Client: The target is NAD(P)H-dependent oxidoreductase subunit E from Bacillota, possibly a single domain of it: MKIEICVGSSCTMMSAMNILDYFEDWAENMRERAEEAEVEIEEIEVIPIKCRRNCKGAYDASPVVYINGEIIENANNDKILEEIFKVYDFKGLM

The starting binder is a nanobody: QVQLVESGGGLVQAGGSLRLSCTASGYISSTTVMAWYRQAPGKERELVAAILSKDVTKYADSVKGRFTISRDNTKNTVSLQMDSLKPEDTAVYYCNAVDLGAPNFRKDIFWGQGTQVTVSS

In silico complex, binder last:
């Protein structure tokens, strides 16, 4: 699963960096749980990216996150976790 | 600390219906997944259905179209409506809660004691 976080606007940069830090920690916790349970999981990539022109002059869509290429506008941790729940196979780690 | 209490299990004829209910005591966050698992004798526990929010659900392939999970946040209750029941649905059904947003959600996994569902042919 690829989580791409747009870090393009100065107005949104603080919230985008907080989202980045949160999901880097979240992904590491998932890897640790998979290791402890001796379960192989789909790789989790958390990637800061440049603006892809889906940000309409910053504030209306930001922060912008992509999960497996699907856009989340006005992103927050809860919206991102909801999309992760939809697309990610937890391999019984729930 | 969360405690889960299941109810609604019992004996039913094949083709019948049951509604399982699970009530959580304590705080349930907006990032908590509530789920139903089942375990038949001699088999591993398997996921039946899970719900994060009203429209965000998952189902095992074996129950899709027959079972419906729902959640009432005002009562901290998750329900499993089980229709068109088959003998192979016979199992102990367990309520489960996991906060996906918690830093170490292994420690924040809660289980009920289970409720027996028996489907006679």
């Amino acid at each position: 699963m690829k989580i791409e976080i747009c870090v393009g606007s100065s107005c949104t940069m603080m919230s985008a960096m907080n989202i980045l830090d949160y999901f880097e920690d979240w992904a590491e916790n998932m890897r640790e749980r998979a290791e402890e349970a001796e379960v192989e999981i789909e790789e989790i990539e958390v990637i800061p990216i440049k603006c892809r022109r889906n940000c309409k002059g910053a504030y209306d869509a930001s922060p912008v996150v992509y999960i497996n290429g699907e856009i989340i506008e006005n992103a927050n941790n809860d919206k991102i976790l909801e999309e992760i729940f939809k697309v990610y196979d937890f391999k019984g780690l729930m | 600390q969360v405690q889960l209490v299941e109810s609604g299990g019992g004996l039913v004829q094949a083709g019948g219906s049951l509604r399982l209910s699970c009530t959580a005591s304590g705080y349930i966050s907006s990032t908590t997944v509530m789920a139903w698992y089942r375990q038949a004798p001699g088999k591993e526990r398997e996921l039946v259905a899970a719900i994060l929010s009203k429209d965000v659900t998952k189902y095992a392939d074996s129950v899709k179209g027959r079972f419906t999970i729902s959640r009432d946040n005002t009562k901290n209750t998750v329900s499993l409506q089980m229709d068109s029941l088959k003998p192979e649905d016979t199992a102990v059904y367990y309520c489960n809660a996991v906060d996906l947003g918690a830093p170490n959600f292994r420690k924040d996994i809660f289980w009920g004691q289970g409720t027996q569902v028996t489907v006679s042919s």

Where does it sit?

Consultant: On a mostly helical site. Numbering each chain sequentially, with no antibody scheme, the target offers a hydrophobic patch of Phe85, Phe90 and Met94, and a more polar stretch including Tyr22, Asn29 and Arg33. The binder's CDR2 gathers around target Phe85, while CDR3 reaches both regions. All structures and changes in binding here are predictions rather than measurements.

Client: What happens with A50W/L100R?

Consultant: The calculation strongly disfavors it and finds no reliable pose. In the baseline, our best design so far, binder Ala50 and Leu100 both rest against target Phe85, and Leu100 also meets Phe90 and Met94. Tryptophan may crowd this patch and arginine may bury a charge there, but their effects can't be separated.

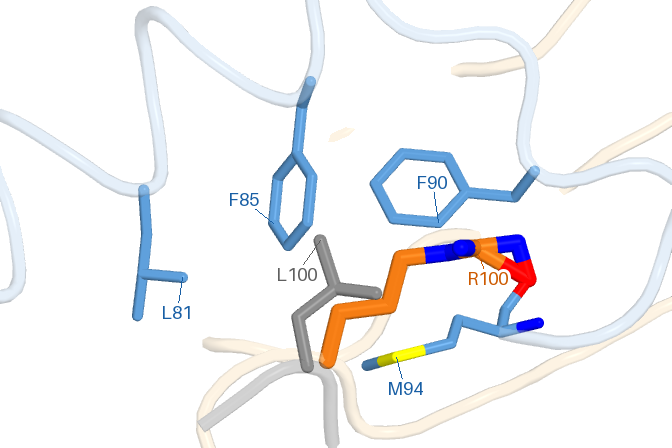
L100R near target Leu81, Phe85, Phe90 and Met94, with the old side chain gray, the new one orange and target residues blue. These views use one predicted model apiece and draw its polar contacts as dashes; the text goes by what most predictions agree on, which may be fewer bonds.

Client: And V98K/I109F?

Consultant: This candidate is a much poorer predicted binder, with no dependable placement. Binder Val98 originally lies against target Met94, and binder Ile109 grazes Leu93. A charged lysine probably suits those greasy neighbors badly, though the larger phenylalanine could also contribute.

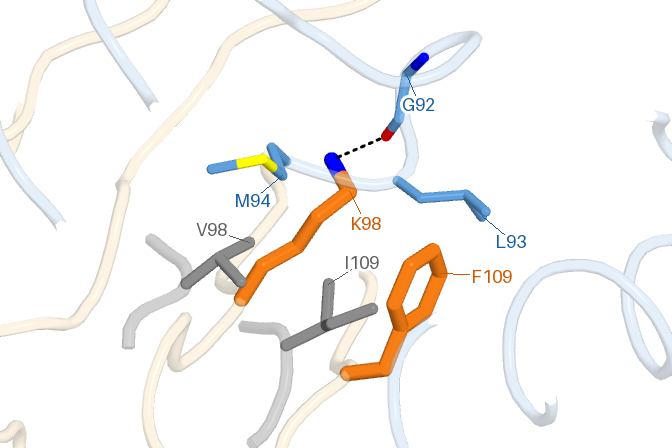
V98K/I109F beside target Gly92, Leu93 and Met94.

Client: What about A102Y, in CDR3?

Consultant: Predicted binding is about level, so the baseline stays. Alanine has no lasting contact, and the tyrosine only brushes target Tyr22, while binder Thr31 loses its packing against target Asp78.

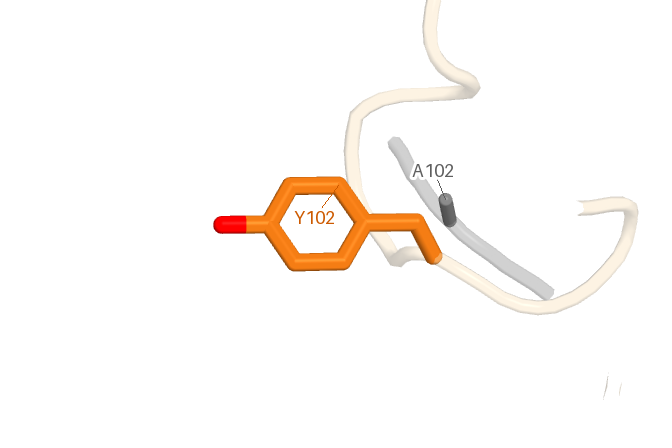
A102Y, with no target residue close enough to draw.

Client: How does F105I fare?

Consultant: The calculation has no real preference, and it isn't kept. Binder Phe105 leans on target Met30, whereas isoleucine finds no steady partner, suggesting that this contact contributes little.

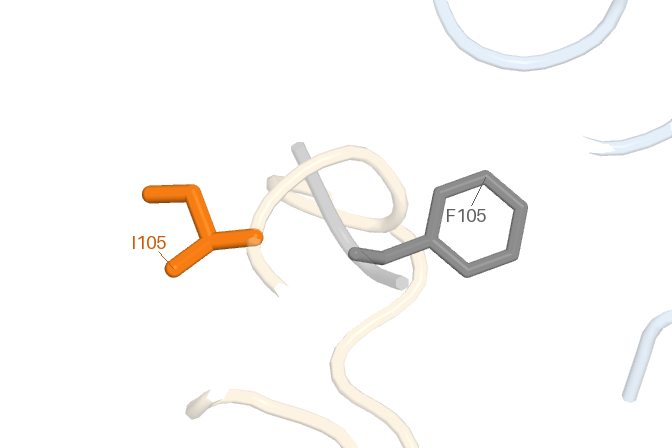
F105I, with the old binder laid onto the new pose and no target residue in drawing range.

Client: And N104D?

Consultant: It is neither favored nor disfavored, so asparagine stays. Binder Asn104 hydrogen-bonds through its backbone to target Arg33, while aspartate merely skims Asn29. The new negative charge forms no salt bridge with that arginine.

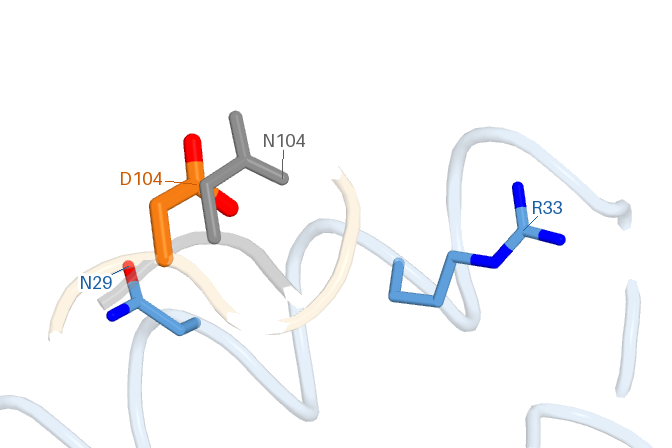
N104D near target Asn29 and Arg33.

Client: What does L100I do?

Consultant: It gives a better predicted binder and becomes the baseline. Isoleucine keeps the backbone hydrogen bond to target Trp26 and the packing against Phe90, but gives up Phe85 and Met94. Binder Thr31 also loses target Asp78, and binder Tyr37 its hydrogen bond to the Met94 backbone. These losses don't explain the gain; perhaps a side chain branched close to the backbone steadies the loop.

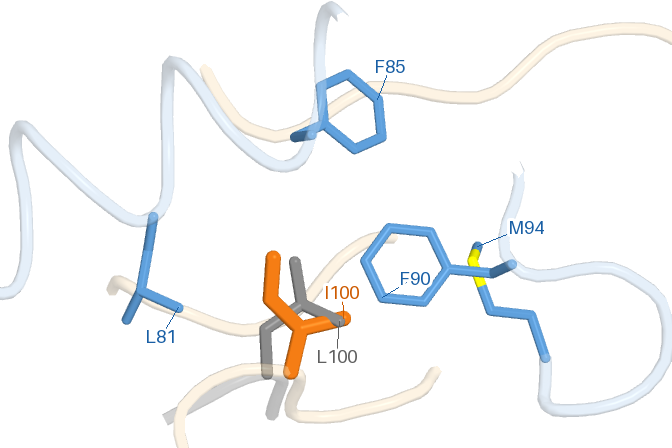
L100I among target Leu81, Phe85, Phe90 and Met94.

Client: From there, I100V?

Consultant: Valine is disfavored by the calculation, so Ile100 remains. Both bond to target Trp26 through the backbone and touch Phe90. Valine has the same branching but one carbon fewer, so it probably fills the space less well, and branching alone seems insufficient.

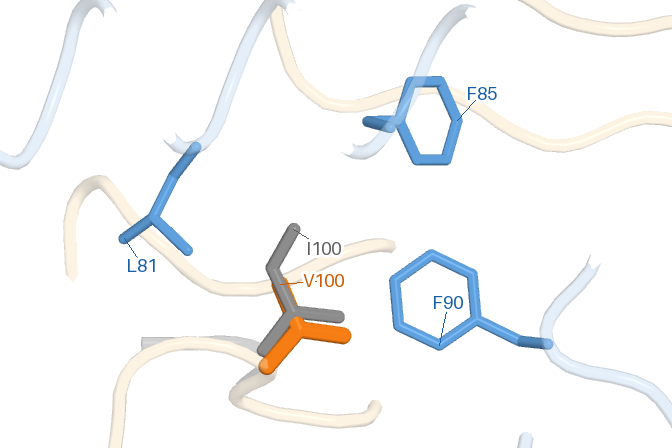
I100V beside target Leu81, Phe85 and Phe90.

Client: What about V33F, in CDR1?

Consultant: That makes a far poorer predicted binder. Binder Val33 nestles against both target Phe85 and Met94, while phenylalanine retains only Phe85. The ring is hydrophobic too, but likely too large for this spot.

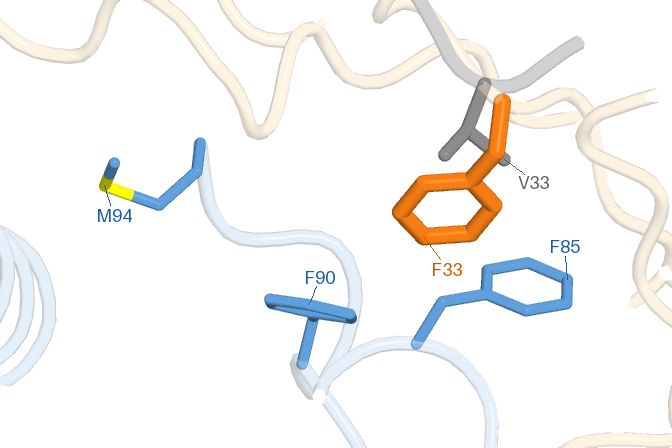
V33F near target Phe85, Phe90 and Met94.

Client: And I100E?

Consultant: It is heavily disfavored by the calculation. Where isoleucine sits against target Phe90 and bonds to Trp26, glutamate yields no trustworthy pose. A carboxylate among these nonpolar side chains would probably shed water without finding a compensating partner.

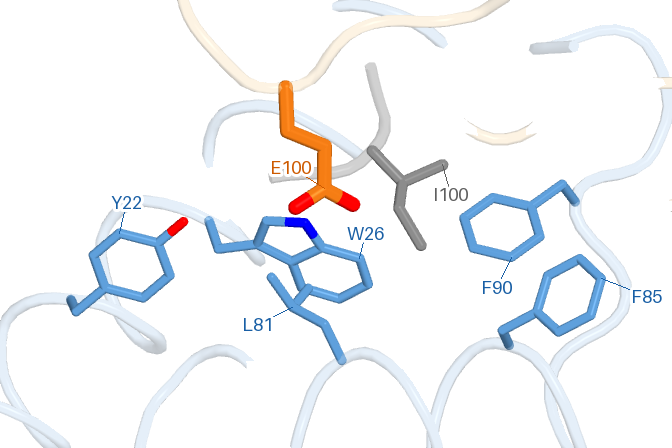
I100E laid onto the earlier design's pose, with target Tyr22, Trp26, Leu81, Phe85 and Phe90.

Client: How about I51P, in CDR2?

Consultant: The candidate is a much poorer predicted binder, and its placement is uncertain. Binder Ile51 hardly reaches target Phe85, so the damage is probably indirect. Proline removes a backbone hydrogen-bond donor and may distort the strand carrying binder Ala50 and Leu52, which both contact that ring.

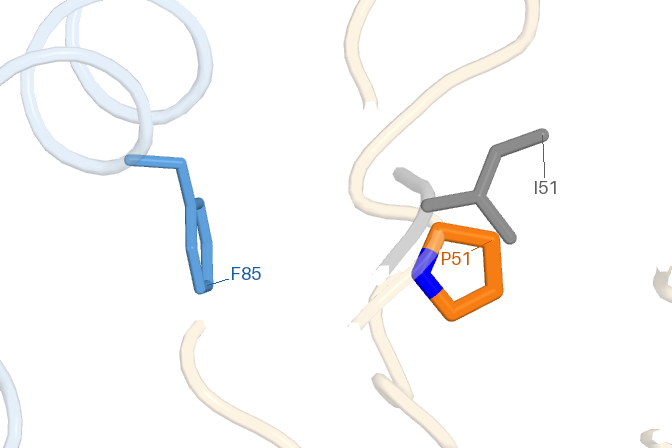
I51P beside target Phe85.

Client: What comes of S30A?

Consultant: Predicted binding hardly moves, and serine stays. In this baseline, binder Ser30 only grazes target Asp78, and alanine makes no regular contact, so the hydroxyl looks dispensable. Binder Phe105 also slips off target Asn29, its current partner.

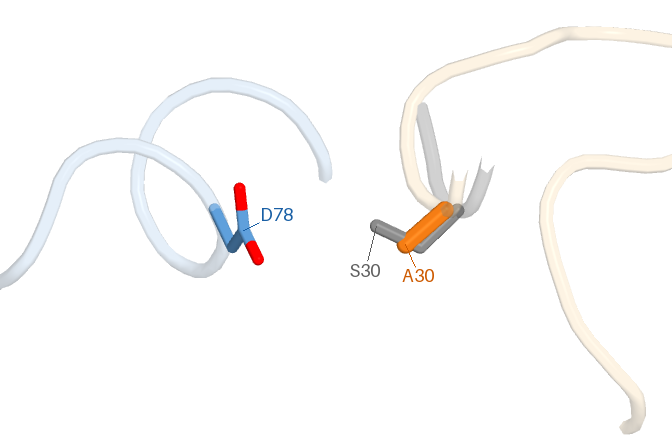
S30A near target Asp78.

Client: And A102V?

Consultant: The calculation rates it about equal, leaving the baseline in place. Alanine's faint contact with target Asn29 disappears, as does binder Phe105's packing there, and valine finds nothing to hold.

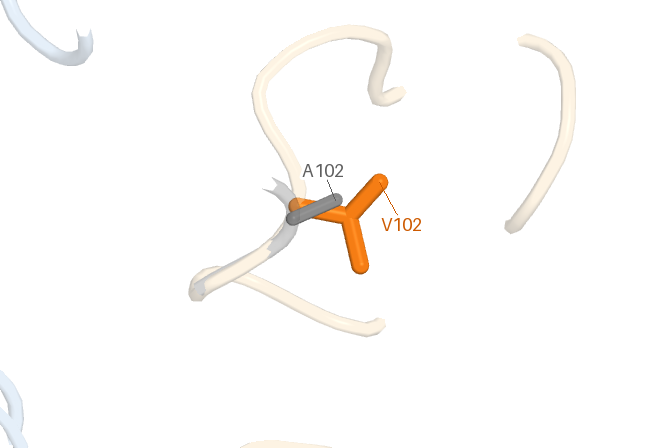
A102V, with no target residue near enough to show.

Client: What about G101Y/F105Q?

Consultant: The pair is a poorer predicted binder. Binder Tyr101 keeps glycine's backbone hydrogen bond to target Tyr22 and adds packing against Tyr22, Asn77 and Leu81, while binder Gln105 loses Asn29. Elsewhere, binder Ile109 gains target Leu93, but binder Thr31 and Val56 lose Leu81 and Lys86, respectively. The new ring may displace its neighbors, though neither mutation is isolated.

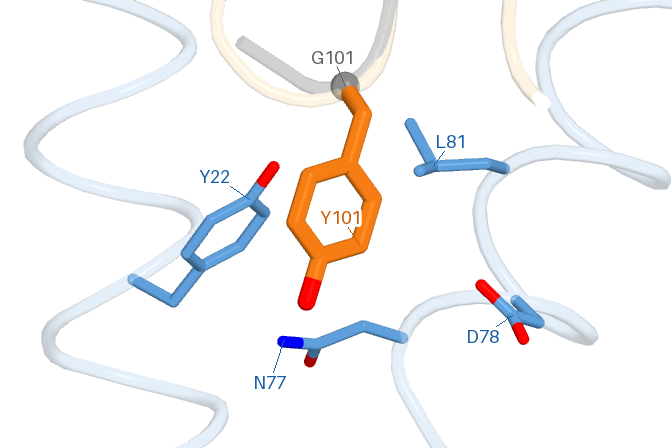
G101Y among target Tyr22, Asn77, Asp78 and Leu81.

Client: And V33G/F105M?

Consultant: The calculation disfavors it by a wide margin. Glycine trades binder Val33's packing against target Phe85 and Met94 for a glancing touch of Phe85, and binder Met105 doesn't hold Asn29. Binder Tyr37 gains target Gly92, while binder Lys58 loses Lys86. A cavity left by the valine is a plausible cause, but the methionine may share the blame.

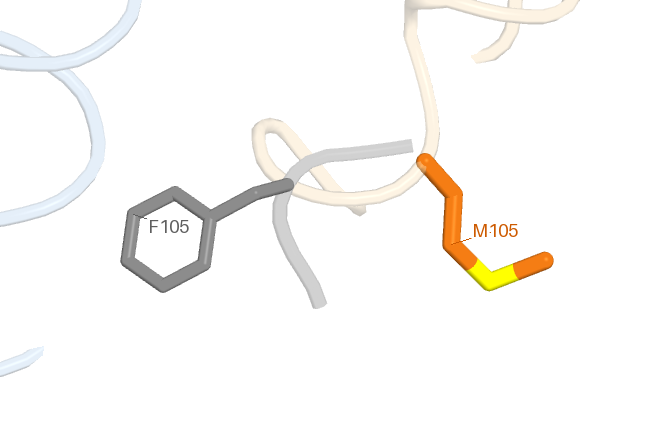
F105M, with the old binder laid onto the new pose and no target residue close enough to draw.

Client: How does A102Y/N104V do?

Consultant: It is favored by the calculation, and both mutations enter the baseline. Where alanine only brushes target Asn29, binder Tyr102 lies against Tyr22, Asp25, Trp26 and Asn29. It also takes over the backbone hydrogen bond to target Tyr22 from binder Gly101. Binder Val104 makes a backbone bond to target Asn29, where asparagine has no stable contact.

A broad ring with a polar tip suits this partly aromatic, partly polar surface. Yet A102Y alone is neutral in the starting design, so the ring may need Val104, Ile100 or both to settle there.

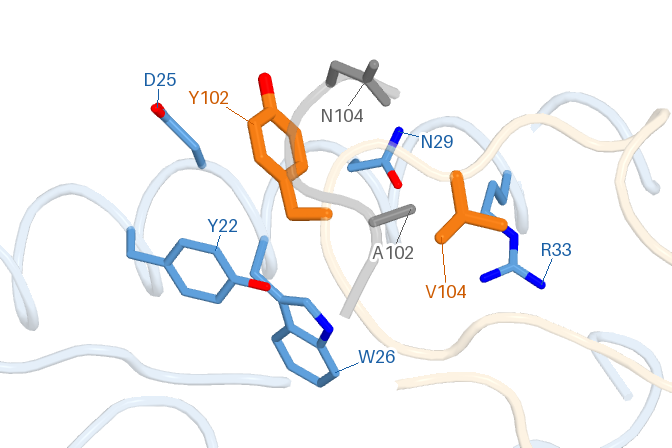
A102Y/N104V with target Tyr22, Asp25, Trp26, Asn29 and Arg33.

Client: Then Y102S/V104D?

Consultant: That is a poorer predicted binder. Serine loses all of the tyrosine's contacts, and aspartate only skims target Asn29 instead of bonding to it. Hydrogen bonds return from binder Ser30, Gly101 and Pro103 to target Asp78, Tyr22 and Asn29, respectively, but apparently can't make up for the lost pair.

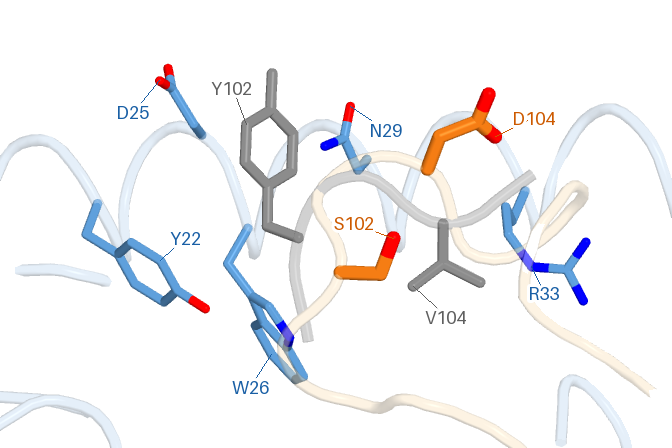
Y102S/V104D with target Tyr22, Asp25, Trp26, Asn29 and Arg33.

Client: What about G101T?

Consultant: Threonine is strongly disfavored by the calculation. Binder Gly101 lightly touches target Tyr22, Trp26 and Leu81, and threonine drops Trp26. Farther away, binder Val33 loses target Met94 and binder Lys58 loses Lys86, while binder Tyr37 gains Lys91 and Gly92, and binder Val98 gains Leu93. This suggests that the binder shifts, perhaps because the loop needs glycine's small size or flexibility.

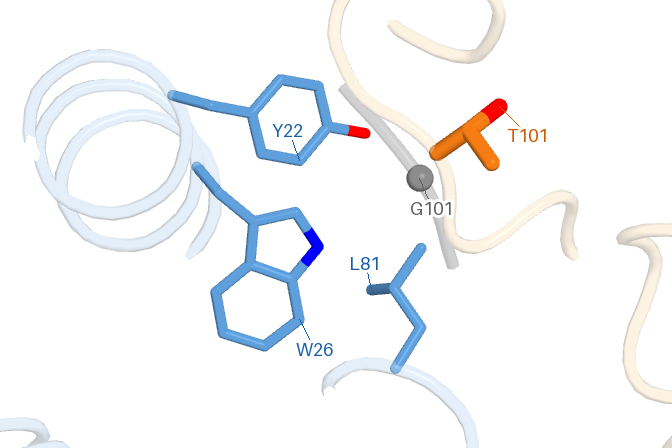
G101T near target Tyr22, Trp26 and Leu81.

Client: And T57M?

Consultant: Predicted binding is essentially unchanged, so threonine stays. Either residue at this CDR2 position only just reaches target Phe85, and the longer side chain adds no packing.

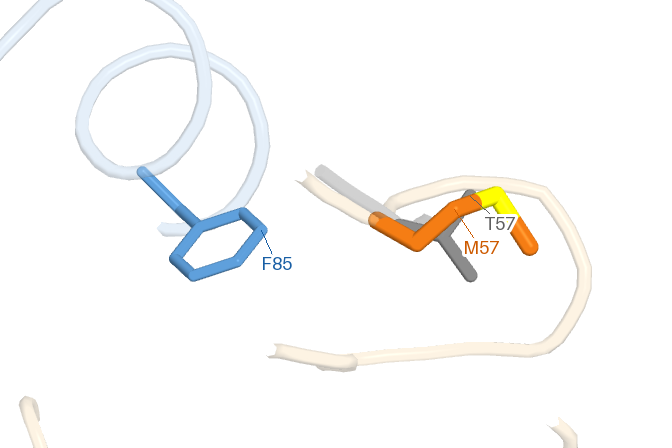
T57M beside target Phe85.

Client: What does D108Y do?

Consultant: It produces a better predicted binder and joins the baseline. Binder Asp108 has no lasting target contact, whereas tyrosine rests against target Arg33, and binder Gly101 gains a backbone hydrogen bond to the same residue. Aromatic rings pair well with arginine's flat, positive end, which may explain the gain.

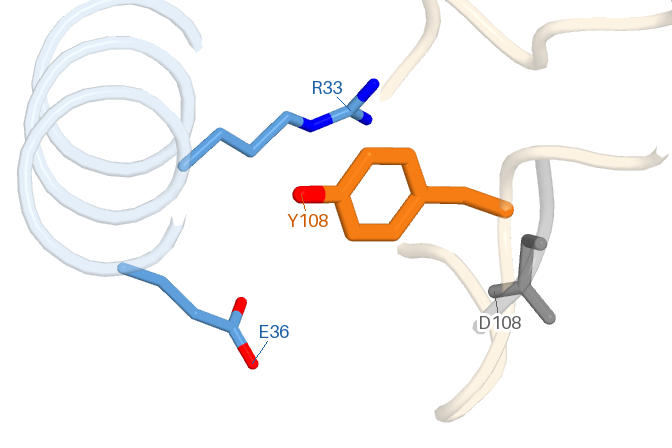
D108Y near target Arg33 and Glu36.

Client: Which design comes out best overall?

Consultant: The one carrying L100I/A102Y/N104V/D108Y, a far better predicted binder than the start, with a confidently modelled interface: QVQLVESGGGLVQAGGSLRLSCTASGYISSTTVMAWYRQAPGKERELVAAILSKDVTKYADSVKGRFTISRDNTKNTVSLQMDSLKPEDTAVYYCNAVDIGYPVFRKYIFWGQGTQVTVSS

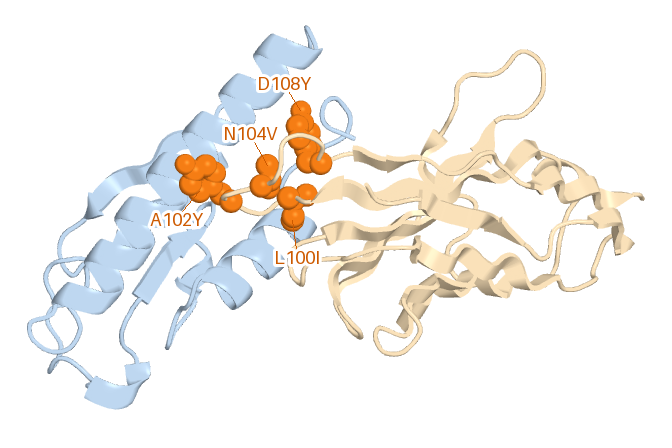
The final complex, with the target pale blue, the binder pale orange and side chains that differ from the start as orange spheres.

Client: So what does this target want from a binder?

Consultant: At the hydrophobic patch, the predictions favor closely fitted nonpolar side chains. Binder Val33 meets target Phe85 and Met94, binder Val98 meets Met94, and binder Ile100, preferred over leucine or valine, meets Phe90. Binder Ala50, Leu52, Val56 and Lys58 surround target Phe85, with the lysine also hydrogen-bonding to the target backbone.

Along the more polar stretch, they favor backbone hydrogen bonds and aromatic rings from CDR3: binder Tyr102, accompanied by Val104, against target Tyr22, Asp25, Trp26 and Asn29, and binder Tyr108 against target Arg33. The single mutations at binder positions 30, 57 and 105 make little difference.

The predictions favor keeping binder Gly101 and avoiding charge at position 100, a bulky ring at 33 and proline at 51. Paired mutations also caution, less directly, against glycine at 33, tryptophan at 50 and lysine at 98.